The target is a bacterial type I restriction enzyme R protein N-terminal domain-containing protein.

Target sequence: MPTEADARIVIDQLLREAGRDITNKAQVSTEEPAADGRADYLLKNSRAQPLAVIEAKRFAVDPYSAKEQAKAYAVSLGVPFVLLSNGQEHYF

Starting binder: SKKKLRKMIEKFVKDIFKEMKKKKLSIEQSAELFFDKHLELAEKYKGNAEYRKEIMKIANKYIKKRYKKKKDRKLFFLNFLKAIFNYINQ

Co-folded model of the target and the binder:
Amino acid sequence: MPTEADARIVIDQLLREAGRDITNKAQVSTEEPAADGRADYLLKNSRAQPLAVIEAKRFAVDPYSAKEQAKAYAVSLGVPFVLLSNGQEHYF
Amino acid sequence: SKKKLRKMIEKFVKDIFKEMKKKKLSIEQSAELFFDKHLELAEKYKGNAEYRKEIMKIANKYIKKRYKKKKDRKLFFLNFLKAIFNYINQ
Repeated sequence: MPTEADARIVIDQLLREAGRDITNKAQVSTEEPAADGRADYLLKNSRAQPLAVIEAKRFAVDPYSAKEQAKAYAVSLGVPFVLLSNGQEHYF
Repeated sequence: SKKKLRKMIEKFVKDIFKEMKKKKLSIEQSAELFFDKHLELAEKYKGNAEYRKEIMKIANKYIKKRYKKKKDRKLFFLNFLKAIFNYINQ
């Protein structure tokens, strides 16, 4: 069965297609601490200021099910954008 | 106050999508426009829980209305990410 780690592989590929080396931790960090948990991806500008949170779900899970968690992370981290994905379906 | 915020967000998103149609923008151009117009508002309201709730609901509603195919929504999402990365590389 696909896991959240498997969905992360697909999301990592999408990020690379968008023109980013995801190994650049100044621009992309994973498992970033937030209110009651950790955000899956945090995208940062060149001054390390948070810009977007991406919450990853397993392929079989509707990513919109994470909307409350992702909104809480966005408020806690003070980021302008929230994105949800399971690698197949994507939400803003 | 909640009703007023929701109406403002609805008008904001509606107007962006009207511009996409009026200018006959491609999916790539539309995603870039959505990012460019959205950034200032998103920065202003980034700590606001009610904004977060309403923008997520309203934006996805308009995206699904315009892009019925999963392939097109994926392309919109990918190009939104590209706009983010172009912005952070400046």

All structures and binding outcomes here are computational predictions, and none was measured.

Trial 1 made the binder mutations H38A and R52F, and predicted binding worsened. In helix 2, Ala38 barely reached the target's Phe81, against which histidine had packed. In helix 3, Arg52 had hydrogen-bonded to the backbone of target Val79 and Pro80, whereas phenylalanine could only rest against Pro80. The starting design remained the incumbent.

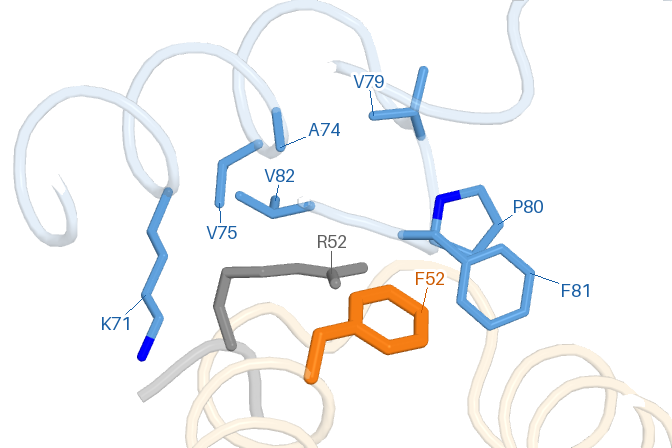
R52F near target Lys71, Pro80 and Val82, with the old side chain gray, the new one orange and target residues blue. The close-ups each come from a single predicted structure, whose polar contacts are dashed; some don't hold up in repeat predictions, and the text doesn't count them.

In trial 2, R52Q, K82R and F85M left the expected affinity essentially unaltered, and the incumbent stayed. Gln52 lacked arginine's backbone bonds but still touched target Lys71. In helix 4, Arg82 only grazed the target, while Met85 preserved phenylalanine's packing on target Leu15 and Ala18. Arginine at 52 thus appeared dispensable.

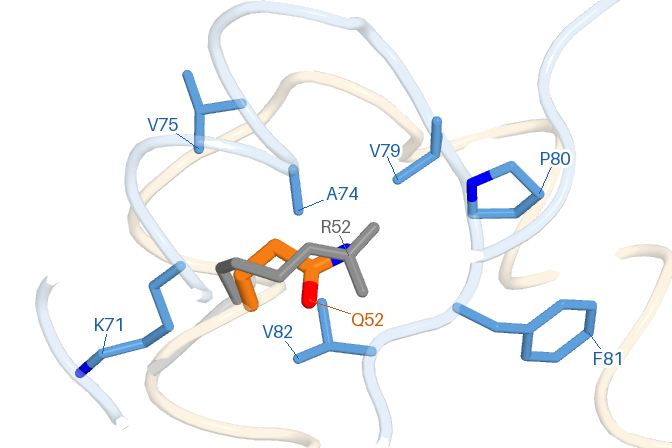
R52Q beside target Lys71, Ala74 and Val82.

Once trial 3 introduced F76M and L78F into helix 4, the modelled interaction persisted at similar strength, and neither was kept. Met76 took over packing on target Phe92, while position 78 moved from target Glu17 and Ala18 to Val10, Leu14 and His90. Both stayed hydrophobic, which may explain the tolerance.

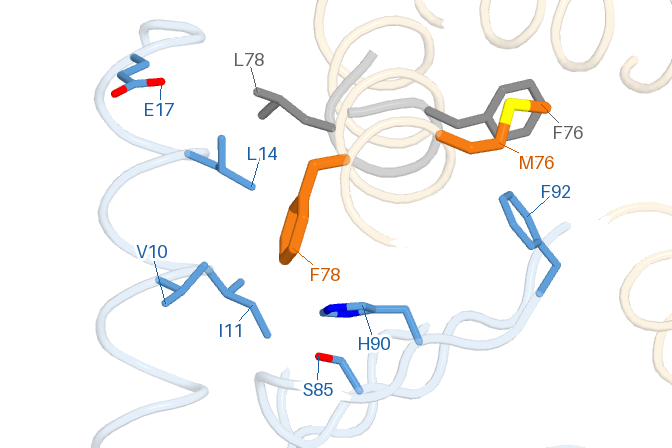
L78F and F76M with target Val10, Leu14, His90 and Phe92.

Trial 4 placed K74A and F80M in helix 4, and computed binding fell below the incumbent's. Alanine nearly lost lysine's contact with target His90. Phe80 had spanned target Phe81, Leu83 and Phe92, but methionine reached only Phe92, suggesting poorer coverage of this hydrophobic patch.

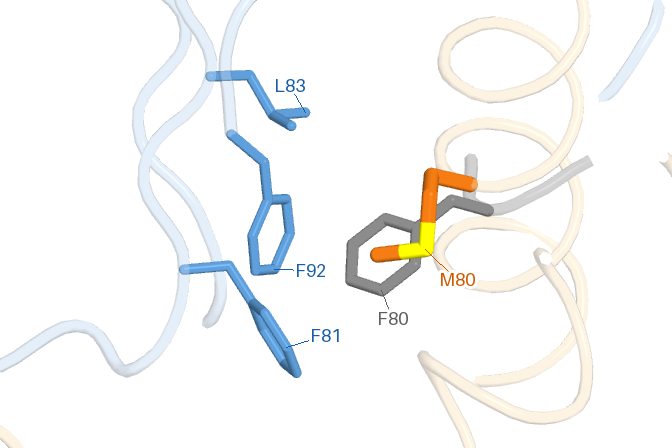
F80M facing target Phe81, Leu83 and Phe92.

For M56A and F77I in trial 5, the predicted verdict was weaker binding. From helix 3, Met56 had reached target Tyr64, Lys67, Lys71, Val82, Leu84 and Phe92, and alanine gave up nearly all of that. In helix 4, Ile77 lost target Leu83. Either smaller side chain could have left the interface underfilled.

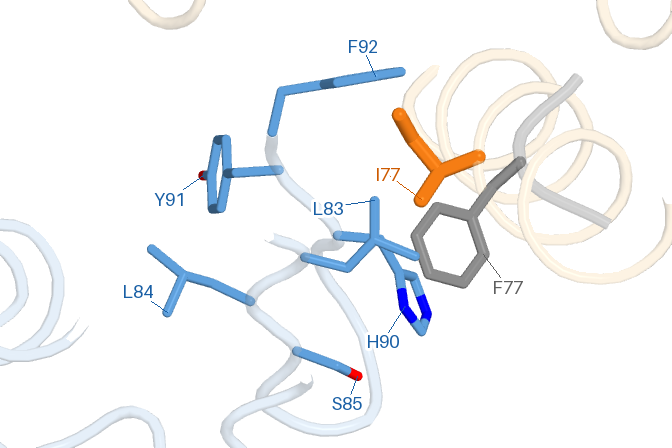
F77I among target Leu83, His90 and Phe92.

With G47I and F76D in trial 6, the expected affinity was severely compromised. The binder's loop residue Gly47 had skimmed target Val75, and Phe76 had packed on target Phe92, but neither replacement held a steady contact and the pose shifted. A carboxylate beside an aromatic surface was a plausible cause, as was losing glycine's flexibility.

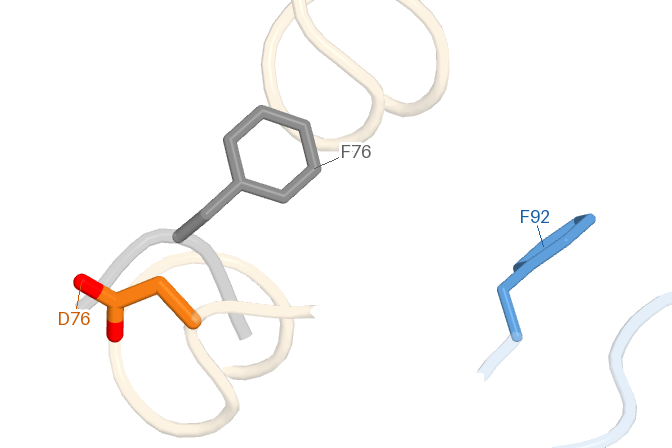
F76D near target Phe92.

Once trial 7 introduced L39M, E43T and F77W, the modelled interaction weakened sharply. The binder's Leu39 and Glu43, in helix 2, had lain against target Phe81 and Pro80, and its Phe77 against Leu83, His90 and Phe92. Tryptophan may have been too bulky, but the variant had no reliable placement from which to judge.

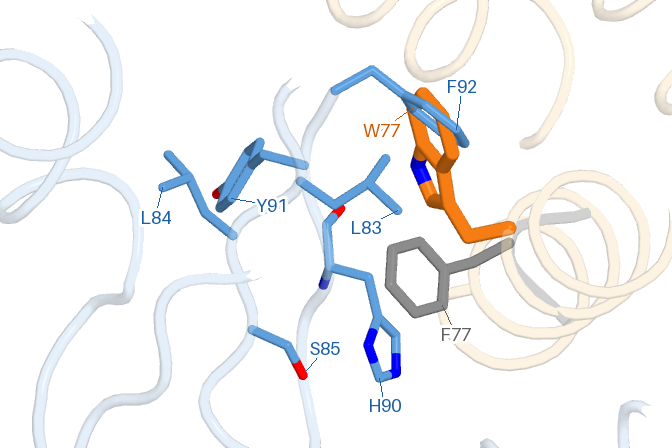
F77W, overlaid on the earlier design's pose, with target Leu83, His90 and Phe92.

Trial 8 put K46F and L78F on the binder, and predicted binding dropped. In the loop, Phe46 covered target Gly78, Val79 and Pro80 just as lysine had, and Phe78 added target Leu14. The binder's Glu43 left Pro80, but the contacts offered no clear explanation.

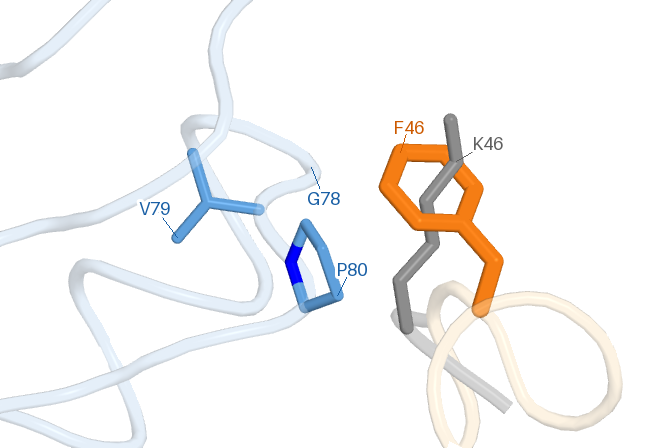
K46F against target Gly78, Val79 and Pro80.

The computed verdict on L39A, F77Y and F80M in trial 9 was worse binding. Ala39 still touched target Phe81, while the more polar Tyr77 exchanged target Leu83 for Tyr91. Met80 again reached only target Phe92, so neither position covered Leu83, a possible source of the loss.

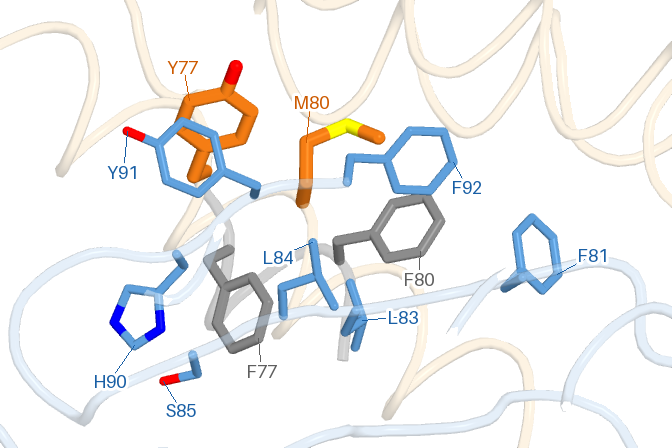
F77Y and F80M around target Phe81, Leu83, Tyr91 and Phe92.

In trial 10, M56L and F77W greatly reduced the expected affinity. No dependable pose emerged to replace the broad packing of the binder's Met56 and Phe77. Tryptophan at 77 had accompanied the same result in trial 7, which cast suspicion on its size, although branched leucine might also have fitted poorly.

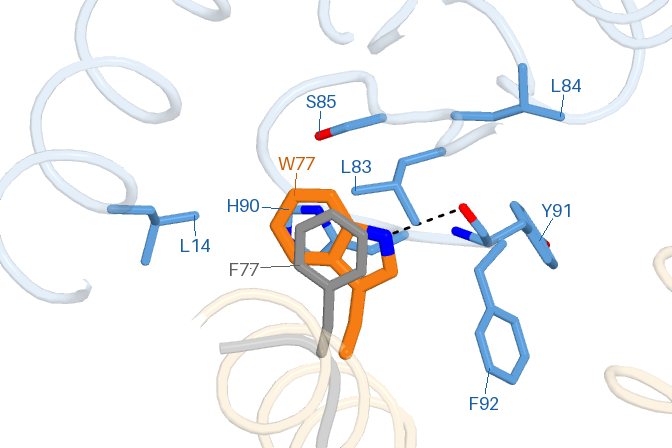
F77W beside target Leu14, Leu83, His90 and Phe92.

After trial 11 introduced K53R, L78R and F85L, the modelled interaction held about steady, and the incumbent stayed. In helix 3, Arg53 barely met target Lys71, like the lysine before it. Arg78 packed on target Leu14 and formed a salt bridge with Glu17. Leu85 kept target Leu15 and Ala18 but lost Arg20 and Leu43, so gains and losses may have cancelled.

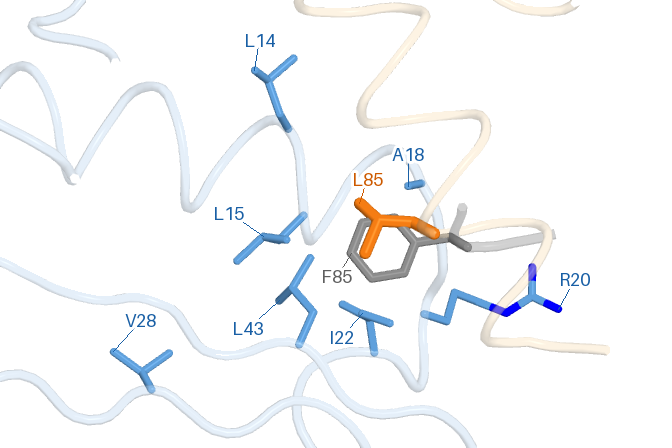
F85L near target Leu15, Ala18, Arg20 and Leu43.

Trial 12 placed K46L, M56E and K74A on the binder, and predicted binding fell steeply. The original residues had all packed on the target, but the variant could not be positioned with confidence. Glutamate would put a charge where methionine had met target Val82, Leu84 and Phe92, a likely though unisolated penalty.

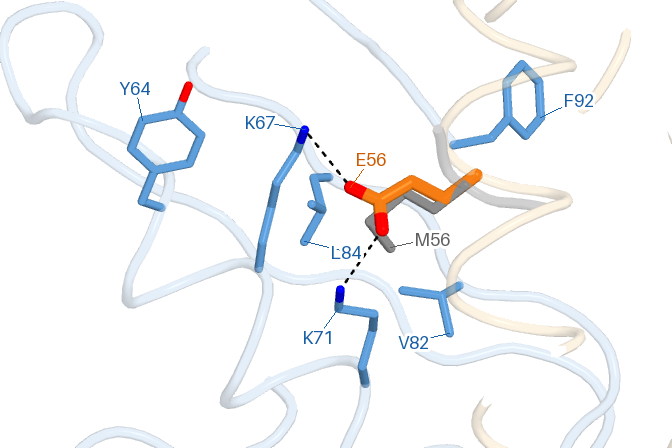
M56E among target Tyr64, Val82, Leu84 and Phe92.

For A42V, K64I and L78Y in trial 13, computed binding worsened. In helix 2, Val42 retained alanine's contacts with target Pro80 and Phe81. In helix 3, isoleucine could not reproduce Lys64's hydrogen bond to target Tyr91, and Tyr78 left target Glu17 and Ala18, only brushing Leu14. Either loss could have contributed.

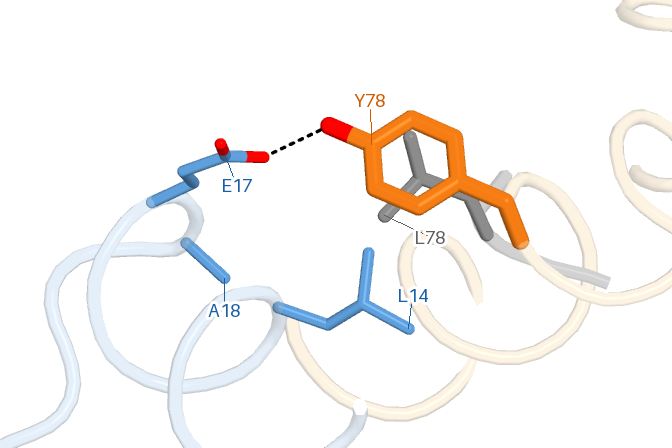
L78Y near target Leu14, Glu17 and Ala18.

In trial 14, A49D and I88E greatly improved the expected affinity, and this variant became the incumbent. In helix 3, Ala49 had hardly touched target Val75, whereas aspartate packed on Tyr73. In the terminal loop, position 88 moved from target Lys44 and Asn45 to Arg47. The binder's Arg52 also left target Lys71 and hydrogen-bonded to Gln69. Added negative charge may have suited these basic surroundings, though neither new residue formed a salt bridge and their effects were not separated.

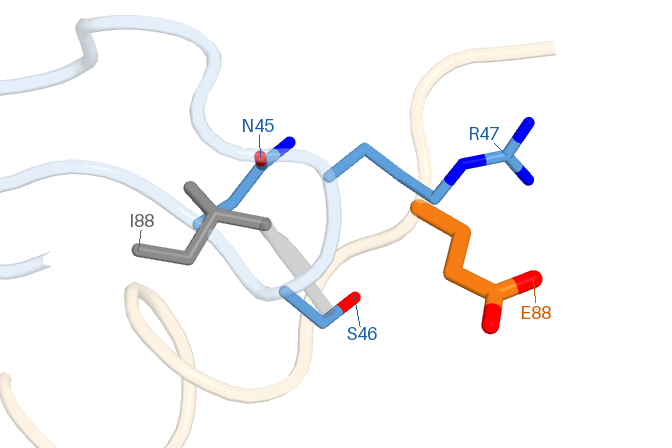
I88E with target Asn45, Ser46 and Arg47, the old binder overlaid on the new pose.

Once trial 15 added R52L, K53D and K70R, the modelled interaction strengthened, and all were carried forward into a new incumbent. Leu52 gave up the bonds to target Gln69 and packed on Lys71 and Val82. Position 53, previously against Gln69, now formed salt bridges with target Lys67 and Lys71, and the binder's Asp49 also paired with Lys71. In helix 4, Arg70 turned a glancing contact into a salt bridge with target Glu89. Better charge matching probably outweighed the aspartates' proximity to target Glu68.

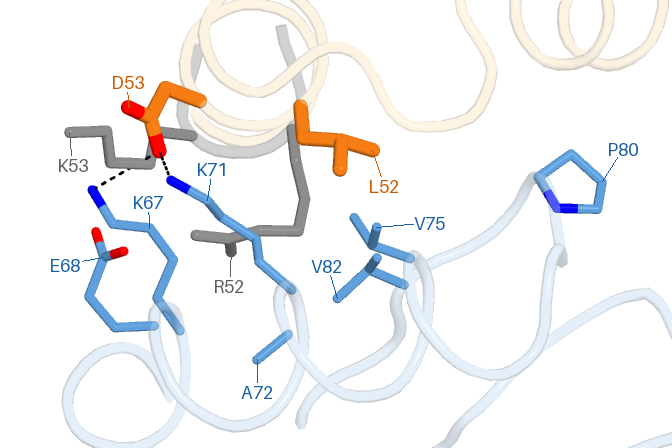
R52L and K53D with target Lys67, Glu68, Lys71 and Val82.

Trial 16 put K57D and L78K on the binder, and predicted binding was roughly level with the incumbent's, so neither was retained. In helix 3, Asp57 hydrogen-bonded to target Tyr64, which lysine had barely reached. Lys78 kept target Leu14, lost Ala18 and gained a salt bridge with Glu17. The new polar bonds may only have repaid the cost of displacing water.

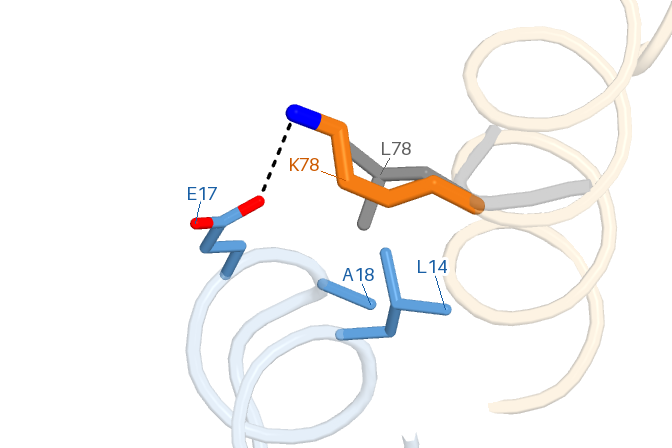
L78K beside target Leu14, Glu17 and Ala18.

The computed verdict on F76L and L78K in trial 17 was little change, and the incumbent stood. Leu76 preserved packing on target Phe92, and Lys78 again paired with target Glu17. Together with the earlier methionine and aspartate variants, this suggested that position 76 needed hydrophobicity more than a ring.

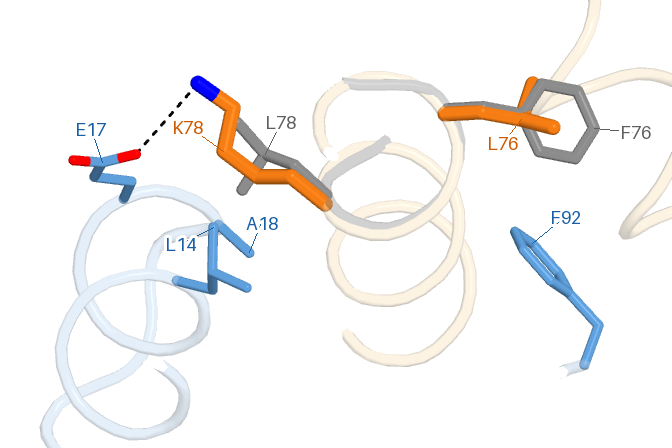
L78K and F76L with target Leu14, Glu17 and Phe92.

In trial 18, L81F, I84D and Y87H severely compromised the expected affinity and were discarded. In helix 4, position 81 swung from target Leu14 and Leu15 toward Leu43, Ala52, Leu83 and Phe92. Asp84 gained a salt bridge with target Arg20 but lost isoleucine's packing on Leu43. In the loop, His87 lost tyrosine's hold on target Asn45 and Leu51. The salt bridge apparently could not offset the disrupted packing.

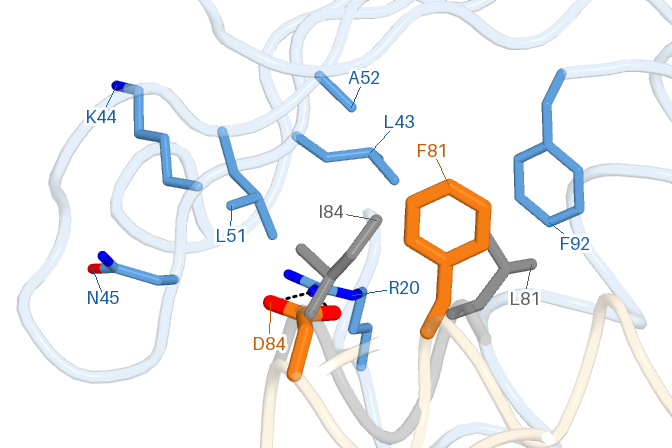
L81F and I84D among target Arg20, Leu43, Leu51 and Phe92.

The best design came from trial 15. It carried A49D, R52L, K53D, K70R and I88E, and was predicted to bind far better than the start.

Final binder: SKKKLRKMIEKFVKDIFKEMKKKKLSIEQSAELFFDKHLELAEKYKGNDEYLDEIMKIANKYIKKRYKKRKDRKLFFLNFLKAIFNYENQ

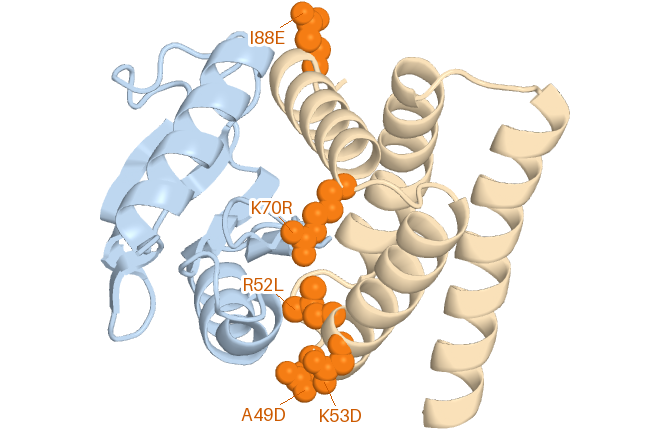
The final complex, with the target pale blue, the binder pale orange and mutated side chains as orange spheres.

For this target, the predictions favored preserving a hydrophobic core: binder Met56, Phe77 and Phe80 over the target's Phe81 to Leu84 strand and Phe92, with a hydrophobic residue at 76. Binder Leu81, Ile84 and Tyr87 extended it toward target Leu15, Leu43 and Leu51, while Lys64 hydrogen-bonded to target Tyr91.

Around that core they favored complementary charge: aspartates at binder positions 49 and 53 facing the target's Lys67 and Lys71, leucine at 52 beside them, and arginine at 70 facing target Glu89. Glu88 came with the largest gain but held no steady contact in the final model. Binder positions 78 and 85 accepted several side chains without benefit.

Since mutations always came in groups, individual blame remained an inference. The predictions argued against shrinking binder positions 56, 77 or 80, putting tryptophan at 77, or placing acidic residues at 56, 76 or 84.